The target is UPF0102 protein CML12_02110 from Opitutae.

Target sequence: MVAQWVEGFILIGLMLKFPGIDKIFSAFQSRQWMWWRPKSWNSMSRSEKGARGEALARAYCSKKLGYRCLVRNWRSGRGEIDLICLDGTALVFVEVRLRPVGARISGVHSIDAEKKAVLRRTARAYLQGLKRQPKTYRFDVVSIAFSGSNQYKISHYRNVALF

Starting antibody Fv, with heavy (HC) and light (LC) chains each numbered sequentially: VH: EVQLVQSGAEVKKPGESLKISCKGSGYNFTNHYIGWVRQMPGKGLEWMGDIWPSDSDITYSEKFKVQVTISADKSISTAYLQWSSLKASDTAMYYCARGIPDPQGIELRAFDYWGQGTLVTVSS VL: DIVMTQTPLSLSVTPGQPASISCRSSQSLLHGFGINFLHWYLQKPGQSPQLLIYKASDRLSGVPDRFSGSGSGTDFTLKISRVEAEDVGVYYCSQDLNVTITFGQGTKVEIK

Predicted structure:
């Protein structure tokens, strides 16, 4: 509710610039209530939570960090990279971690050695397939701690050592 | 065969609402951008916004952000463009279009398949 | 927003002769390790637009090889080596570098 209502307030704030906005706002809001009721984390399946987490991370990378996101869920063999993005001239491999608030292990510490090795091999496979090599590349982690019905907090760990 | 089929032409009055549709077939609907492009009579192309249907990641042109709503129902492979209150200046051809898959899977908003267009006429 | 400027806005060509259309962007479309986020479309009379070239130089499958794209950064060119009657219409460049997409104003190609 809070995140959805805050977005609605932003839209309301933008609409207040124009005469007659009350009529437009009323029509807009009545239709938006049917579409802006976000599903609670508690009512989501594991698959639905994962998809929402990846969507939040991608939006964060593109809109907050200014990355150009190139590929989602790139697979090679049994490995998968959640996001592949550009940050200027750098190619950025992004691992998305979704955990409840208060989880015992979170962020970069929840990536064990086997997972790191898979991520390295998968990233190298992507690089080998490119016509032109990037000037530099790195690995980032975007960790999403979720709580309540629809709350979350995003943490970004730039340049995690995997290579 | 990849196809995007849009809903039929609309004749409306100012102040009326409208929702037009774009149904994709012949491909995995959830793995491609669907963009909306306006073409006013005798004018060029204007990008209105797009959606990634798998997660409803929507981006709007700043010009159109408060004027229209973009949405999708991935269960029926359909994207939508909607107005709550039409204006005469909304008279135009509206296209939906699919983002191309790149061999490396790069998410591009280069549109390789286009719908046939929906002509919307708004007049009193 | 990134402004896309096409020249010429209109072009009259004798069949079988080459044609060249320029597209210039207000900022570089070259990103990362050599990707130019620049695309070319043709809208034939009475039809929806169709993609010809993406990433500046990659020809879409099924597009005749008389169409070629070149350029990098801010200056891009679409060439038609031998114009045919079916090539008439309005040509548009577009960019999708960041959040927004912008199109050039279009180049009308006619046969004389």
């Amino acid at each position: 509710m809070v995140a959805q209502w805050v977005e609605g307030f932003i839209l309301i704030g933008l609409m207040l610039k124009f005469p007659g906005i009350d009529k437009i706002f009323s029509a807009f809001q009545s239709r938006q209530w049917m579409w802006w009721r976000p599903k609670s984390w508690n009512s989501m399946s594991r698959s639905e939570k994962g998809a929402r987490g990846e969507a939040l991370a991608r939006a964060y990378c593109s809109k907050k960090l200014g990355y150009r996101c190139l590929v989602r869920n790139w697979r090679s063999g049994r490995g998968e990279i959640d996001l592949i993005c550009l940050d200027g001239t750098a190619l950025v491999f992004v691992e998305v971690r979704l955990r409840p608030v208060g989880a015992r292990i979170s962020g970069v510490h929840s990536i064990d050695a086997e997972k790191k090795a898979v991520l390295r091999r998968t990233a190298r496979a992507y690089l080998q397939g490119l016509k032109r090599q990037p000037k530099t590349y790195r690995f980032d982690v975007v960790s999403i701690a979720f709580s309540g019905s629809n709350q979350y907090k995003i943490s970004h760990y730039r340049n995690v050592a995997l290579f | 065969e990849v196809q995007l089929v849009q809903s039929g032409a609309e004749v409306k009055k100012p102040g009326e609402s409208l929702k037009i549709s774009c149904k994709g077939s012949g491909y995995n609907f959830t793995n491609h951008y669907i963009g909306w492009v306006r073409q006013m009579p005798g004018k060029g192309l204007e990008w209105m916004g797009d959606i990634w249907p798998s997660d409803s990641d929507i981006t709007y042109s700043e010009k159109f952000k408060v004027q229209v709503t973009i949405s999708a129902d991935k269960s029926i492979s359909t994207a939508y463009l909607q107005w709550s209150s039409l204006k005469a200046s909304d008279t135009a051809m509206y296209y939906c279009a699919r983002g191309i898959p790149d061999p490396q899977g790069i998410e591009l908003r280069a549109f390789d398949y286009w719908g046939q267009g929906t002509l919307v006429t708004v007049s009193s | 927003d990134i402004v896309m400027t096409q020249t010429p806005l209109s072009l009259s060509v004798t069949p079988g002769q080459p044609a060249s259309i320029s597209c210039r962007s207000s900022q570089s479309l070259l990103h990362g390790f050599g990707i130019n986020f620049l695309h070319w479309y043709l809208q034939k009379p009475g039809q929806s637009p169709q993609l010809l070239i993406y990433k500046a130089s990659d020809r879409l499958s099924g597009v005749p090889d008389r169409f070629s794209g070149s350029g990098s950064g801010t200056d891009f060119t679409l060439k038609i080596s031998r114009v045919e009657a079916e090539d008439v219409g309005v040509y548009y460049c577009s960019q999708d570098l960041n959040v927004t997409i912008t199109f050039g104003q279009g180049t009308k190609v006619e046969i004389k």

Every structure and effect on binding described here comes from computation, not experiment.

## Variant 1: LC position 32

LC Gly32→Ser, in CDR-L1, gives a poorer predicted binder and is dropped. Neither it nor the starting design docks reliably, so contacts cannot explain the difference.

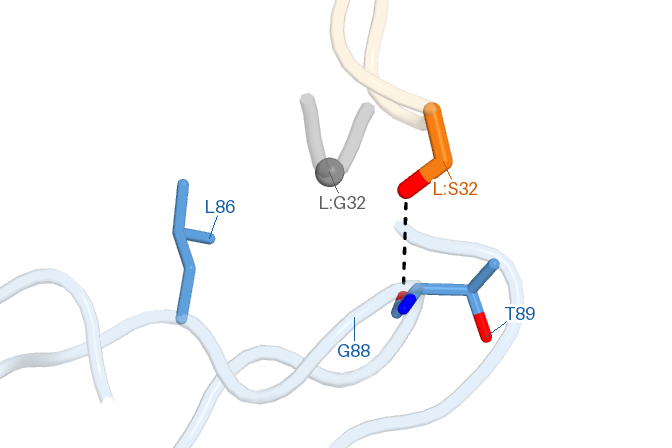
LC Gly32→Ser, with the old residue in gray, the new in orange, and target Leu86, Gly88 and Thr89 in blue. These views use one predicted model apiece and draw its polar contacts as dashes; a bond that most other predictions lack is treated as absent in the text.

## Variant 2: HC position 105

HC Gly105→Asn, in CDR-H3, is expected to reduce affinity. There is still no dependable binding mode to interpret, and the starting design remains the parent sequence.

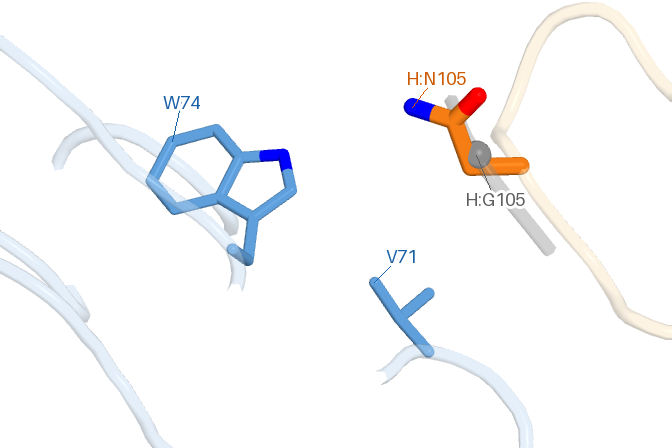
HC Gly105→Asn with target Val71 and Trp74.

## Variant 3: LC position 33

LC Phe33→Ile makes a better predicted binder and is kept. The Fv now adopts a defined position, with this CDR-L1 isoleucine against target Leu86, Leu130 and Pro134. A compact aliphatic side chain may fit this hydrophobic patch better than a ring.

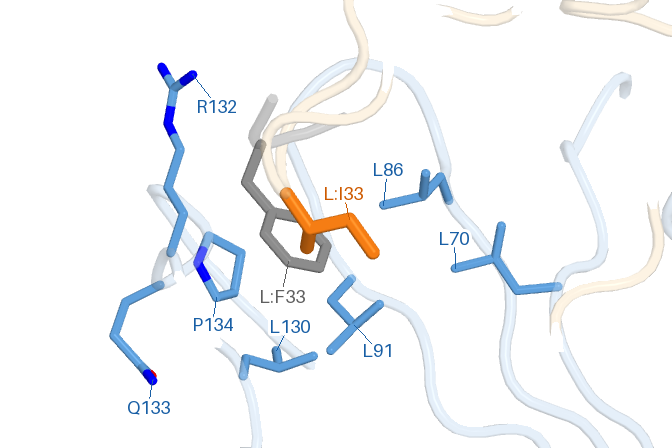
LC Phe33→Ile with target Leu86, Leu91, Leu130 and Pro134.

## Variant 4: HC 52 and 104, LC 98

Together, HC Trp52→His, HC Gln104→Leu and LC Asn98→Thr are expected to enhance affinity, and all carry forward. HC Gln104 had no stable contact, whereas the leucine lies against target Tyr126 and Gly129 and hydrogen-bonds to Tyr126 through its backbone. HC His52 meets target Arg72 as the tryptophan did, and LC Thr98 grazes target Arg68.

Nonpolar packing on the Tyr126 helix plausibly helps, but the Fv also shifts, trading other contacts, so no single mutation earns the credit.

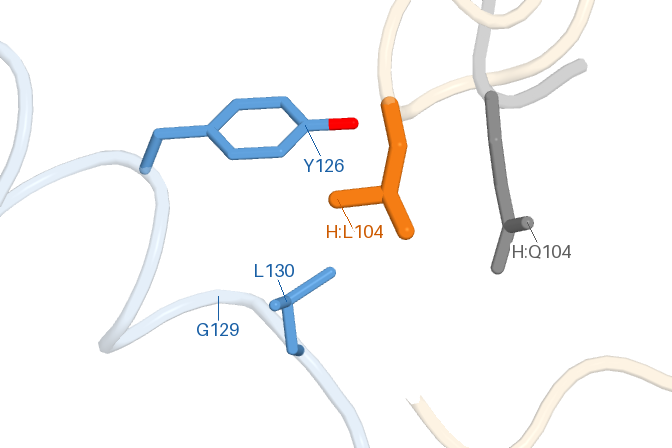
HC Gln104→Leu with target Tyr126, Gly129 and Leu130.

## Variant 5: HC 100, LC 31 and 32

Combining HC Ile100→Leu, LC His31→Val and LC Gly32→Glu yields a better predicted binder and a new parent sequence. Where glycine only brushed the surface, LC Glu32 hydrogen-bonds to target Thr89, Thr136 and the Lys135 backbone. LC Val31 still rests on target Leu86 and Thr89 but loses histidine's bond to Gly88. HC position 100 makes no lasting contact either way. The new bonds may contribute, though their effect is not isolated.

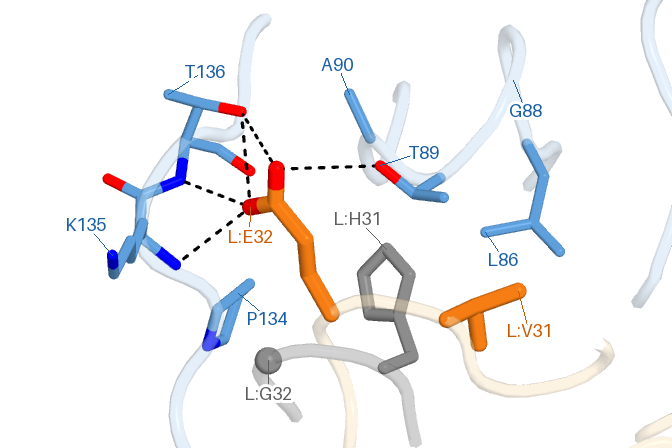
LC Gly32→Glu and His31→Val with target Leu86, Thr89, Lys135 and Thr136.

## Variant 6: LC 34, 96 and 97

LC Gly34→Glu, Asp96→Trp and Leu97→Asp are jointly expected to reduce affinity and are discarded. LC Glu34 gains a salt bridge with target Arg132, but LC Trp96 loses aspartate's salt bridge and backbone hydrogen bond to target Arg68. LC Asp97 only skims that arginine, suggesting that a neighboring acid cannot replace the lost pairing.

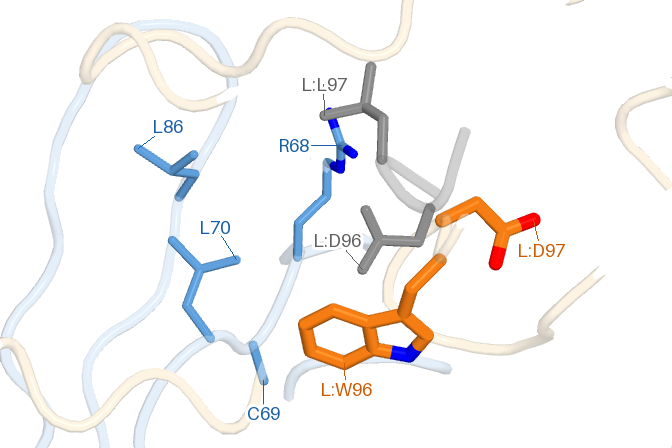
LC Asp96→Trp and Leu97→Asp with target Arg68, Cys69, Leu70 and Leu86.

## Variant 7: LC position 99

LC Val99→Gly leaves predicted affinity about the same and is not adopted. The valine's faint contact with target Tyr67 appears dispensable. LC Glu32 also exchanges several hydrogen bonds for one to target Arg132 without evident cost.

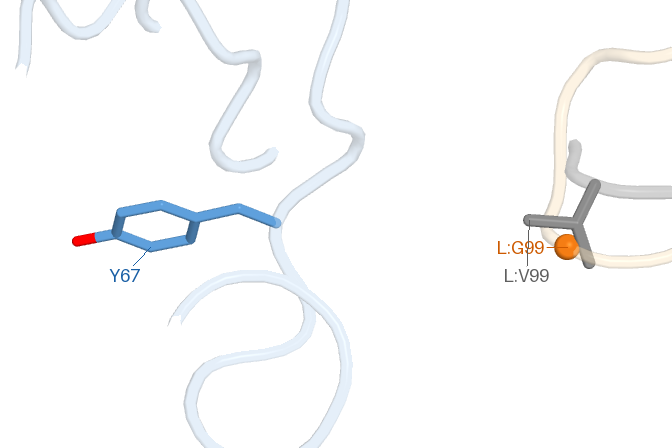
LC Val99→Gly with target Tyr67.

## Variant 8: HC 104, LC 32 and 37

With HC Leu104→Ile, LC Glu32→Thr and LC Phe37→Val, the Fv is a far poorer predicted binder, so the parent sequence stands. No reliable docking remains. The replaced residues all touched the target: HC Leu104 at Tyr126 and Leu130, LC Glu32 around Thr89, and LC Phe37 at Leu70 and Leu86. The β-branched replacements may lack the necessary reach or shape, but their effects cannot be separated.

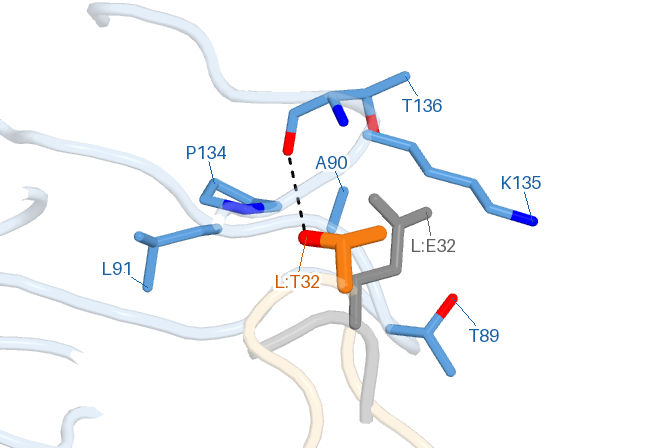
LC Glu32→Thr with target Thr89, Pro134, Lys135 and Thr136.

## Variant 9: HC position 101

HC Pro101→Ile is expected to enhance affinity and joins the parent sequence. Neither residue consistently touches the target, so contacts do not explain the gain. Removing proline's backbone constraint might let CDR-H3 settle more favorably.

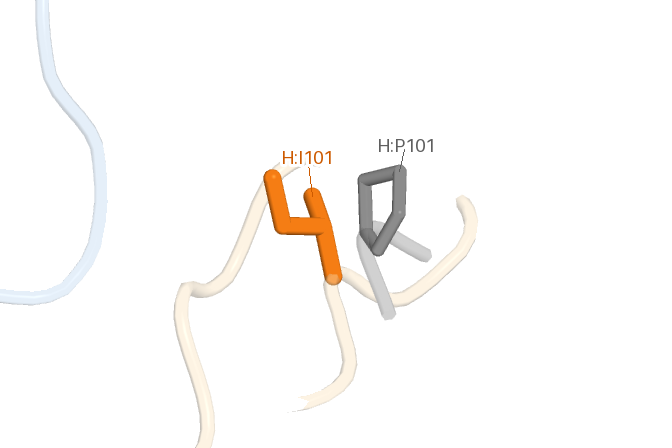
HC Pro101→Ile, with no target residue close enough to draw.

## Variant 10: HC 106, LC 37 and 97

HC Ile106→Leu, LC Phe37→Trp and LC Leu97→Trp produce a much poorer predicted binder, and none is kept. HC Leu106 still meets target Leu70, LC Trp37 trades target Leu86 for Arg68, and the LC Trp97 backbone bonds to that arginine. The Fv shifts, losing the HC Leu104 bond to target Tyr126 and the HC Asp57 salt bridge with target Lys63. The added bulk may displace the loops.

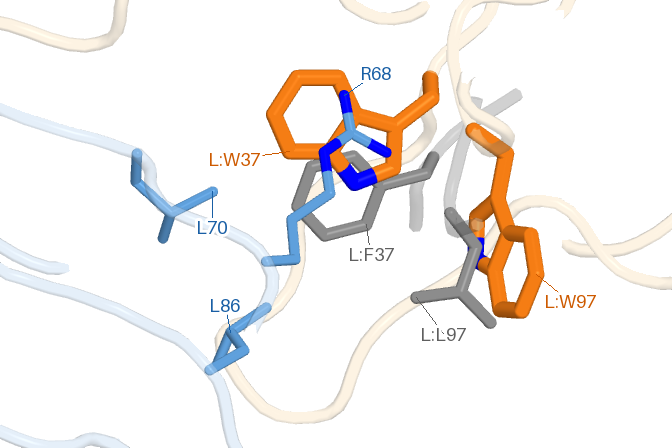
LC Phe37→Trp and Leu97→Trp with target Arg68, Leu70 and Leu86.

## Variant 11: HC position 106

HC Ile106→Lys is expected to reduce affinity, so isoleucine stays. Lysine retains contact with target Leu70 and adds Val71, but the HC Leu104 bond to target Tyr126 disappears. A long, charged side chain probably suits this nonpolar stretch of strand poorly.

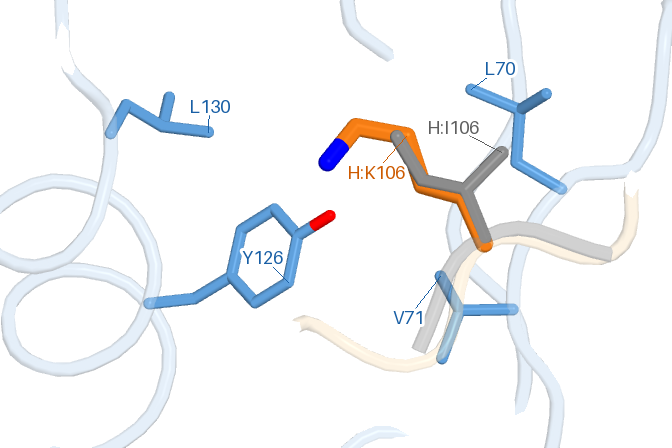
HC Ile106→Lys with target Leu70, Val71, Tyr126 and Leu130.

## Variant 12: LC position 32

LC Glu32→Ser is a comparable predicted binder, and the parent sequence is unchanged. Serine touches target Thr89 and bonds to its backbone, but gives up glutamate's contacts with target Pro134, Lys135 and Thr136. That wider network apparently adds little net benefit.

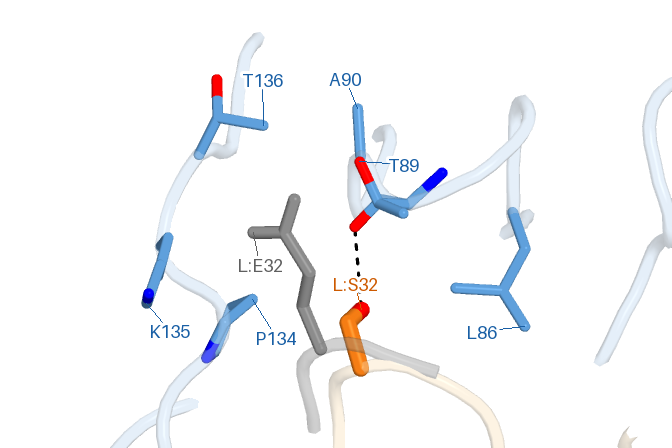
LC Glu32→Ser with target Thr89, Pro134, Lys135 and Thr136.

## Variant 13: HC 32 and 54, LC 32

HC His32→Tyr, HC Ser54→Gly and LC Glu32→Ser make a better predicted binder, and all are retained. The Fv repositions: HC position 54 loses its hydrogen bond to target Arg72, while HC Tyr33 gains one. HC position 32 has no persistent contact before or after, and LC Ser32 again holds target Thr89. Since the serine alone is neutral, the gain likely involves the HC mutations, perhaps through loop shape.

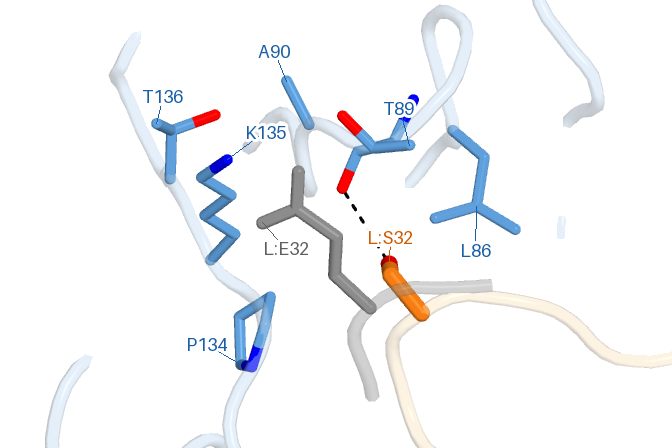
LC Glu32→Ser with target Leu86, Thr89 and Pro134.

## Variant 14: HC position 105

HC Gly105→Leu is expected to reduce affinity and is set aside. Glycine lightly touched target Leu70 and Val71; leucine presses on Val71, and HC Glu107 gains a salt bridge with target Arg58. However, HC Leu104 loses its bond to target Tyr126 and its contact with Leu130, and HC Tyr33 loses its bond to target Arg72. A side chain here may distort CDR-H3, which would also fit the asparagine result.

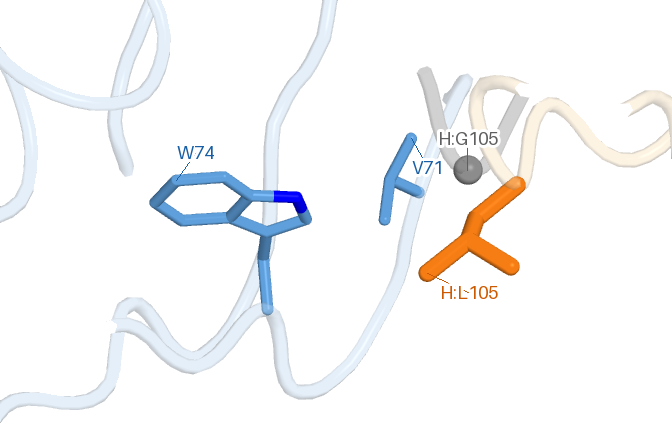
HC Gly105→Leu with target Val71 and Trp74.

## Variant 15: LC position 30

Predicted affinity is essentially unchanged by LC Leu30→Gln, which is not carried forward. Both side chains merely graze target Arg132, consistent with a peripheral position.

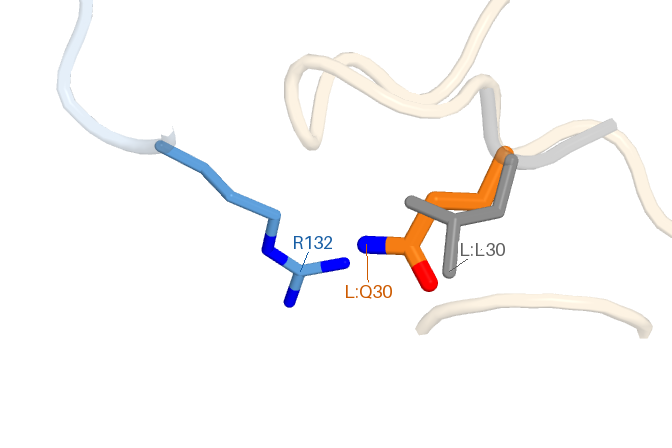
LC Leu30→Gln with target Arg132.

## What the predictions favor

Variant 13 is the best design overall and a far better predicted binder than the start, with a confidently modelled interface.

Its sequence: VH: EVQLVQSGAEVKKPGESLKISCKGSGYNFTNYYIGWVRQMPGKGLEWMGDIHPGDSDITYSEKFKVQVTISADKSISTAYLQWSSLKASDTAMYYCARGLIDPLGIELRAFDYWGQGTLVTVSS VL: DIVMTQTPLSLSVTPGQPASISCRSSQSLLVSIGINFLHWYLQKPGQSPQLLIYKASDRLSGVPDRFSGSGSGTDFTLKISRVEAEDVGVYYCSQDLTVTITFGQGTKVEIK

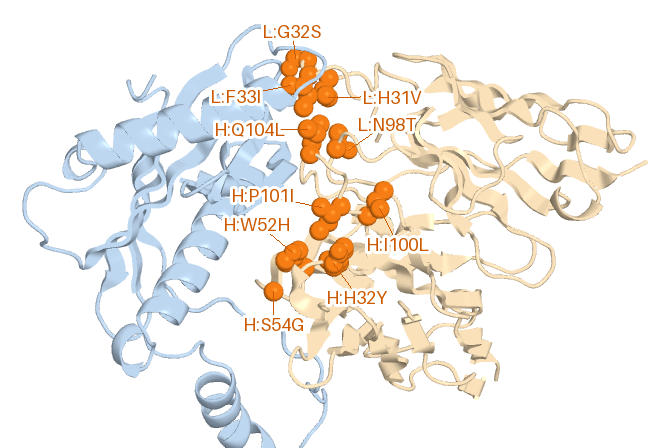
The final complex, with the target in pale blue, the binder in pale orange, and side chains that differ from the start as orange spheres.

The predictions favor moderately sized hydrophobic side chains on the target's nonpolar surface. LC Ile33 covers target Leu91, Leu130 and Pro134, LC Val31 meets Leu86, and HC Ile106 and LC Phe37 share Leu70. HC Leu104 rests on target Leu130, and its backbone bond to Tyr126 looks worth preserving, since every variant that loses it is a poorer predicted binder.

The target's arginines take acidic or hydrogen-bonding partners in the model. LC Asp96 pairs with Arg68, HC Asp55 and Glu107 with Arg72, and HC Asp57 with Arg58, while HC Tyr33 bonds to both Arg58 and Arg72. Most of these pairings are not tested by mutation. At target Thr89, a small polar residue, LC Ser32, appears sufficient.

Within CDR-H3, the predictions prefer isoleucine to proline at HC 101 and disfavor replacing HC Gly105 or placing lysine at HC 106. Less certainly, because the evidence comes from combined mutations, they argue against removing LC Asp96, changing the size of LC Phe37, or crowding the region around target Arg68 with tryptophans.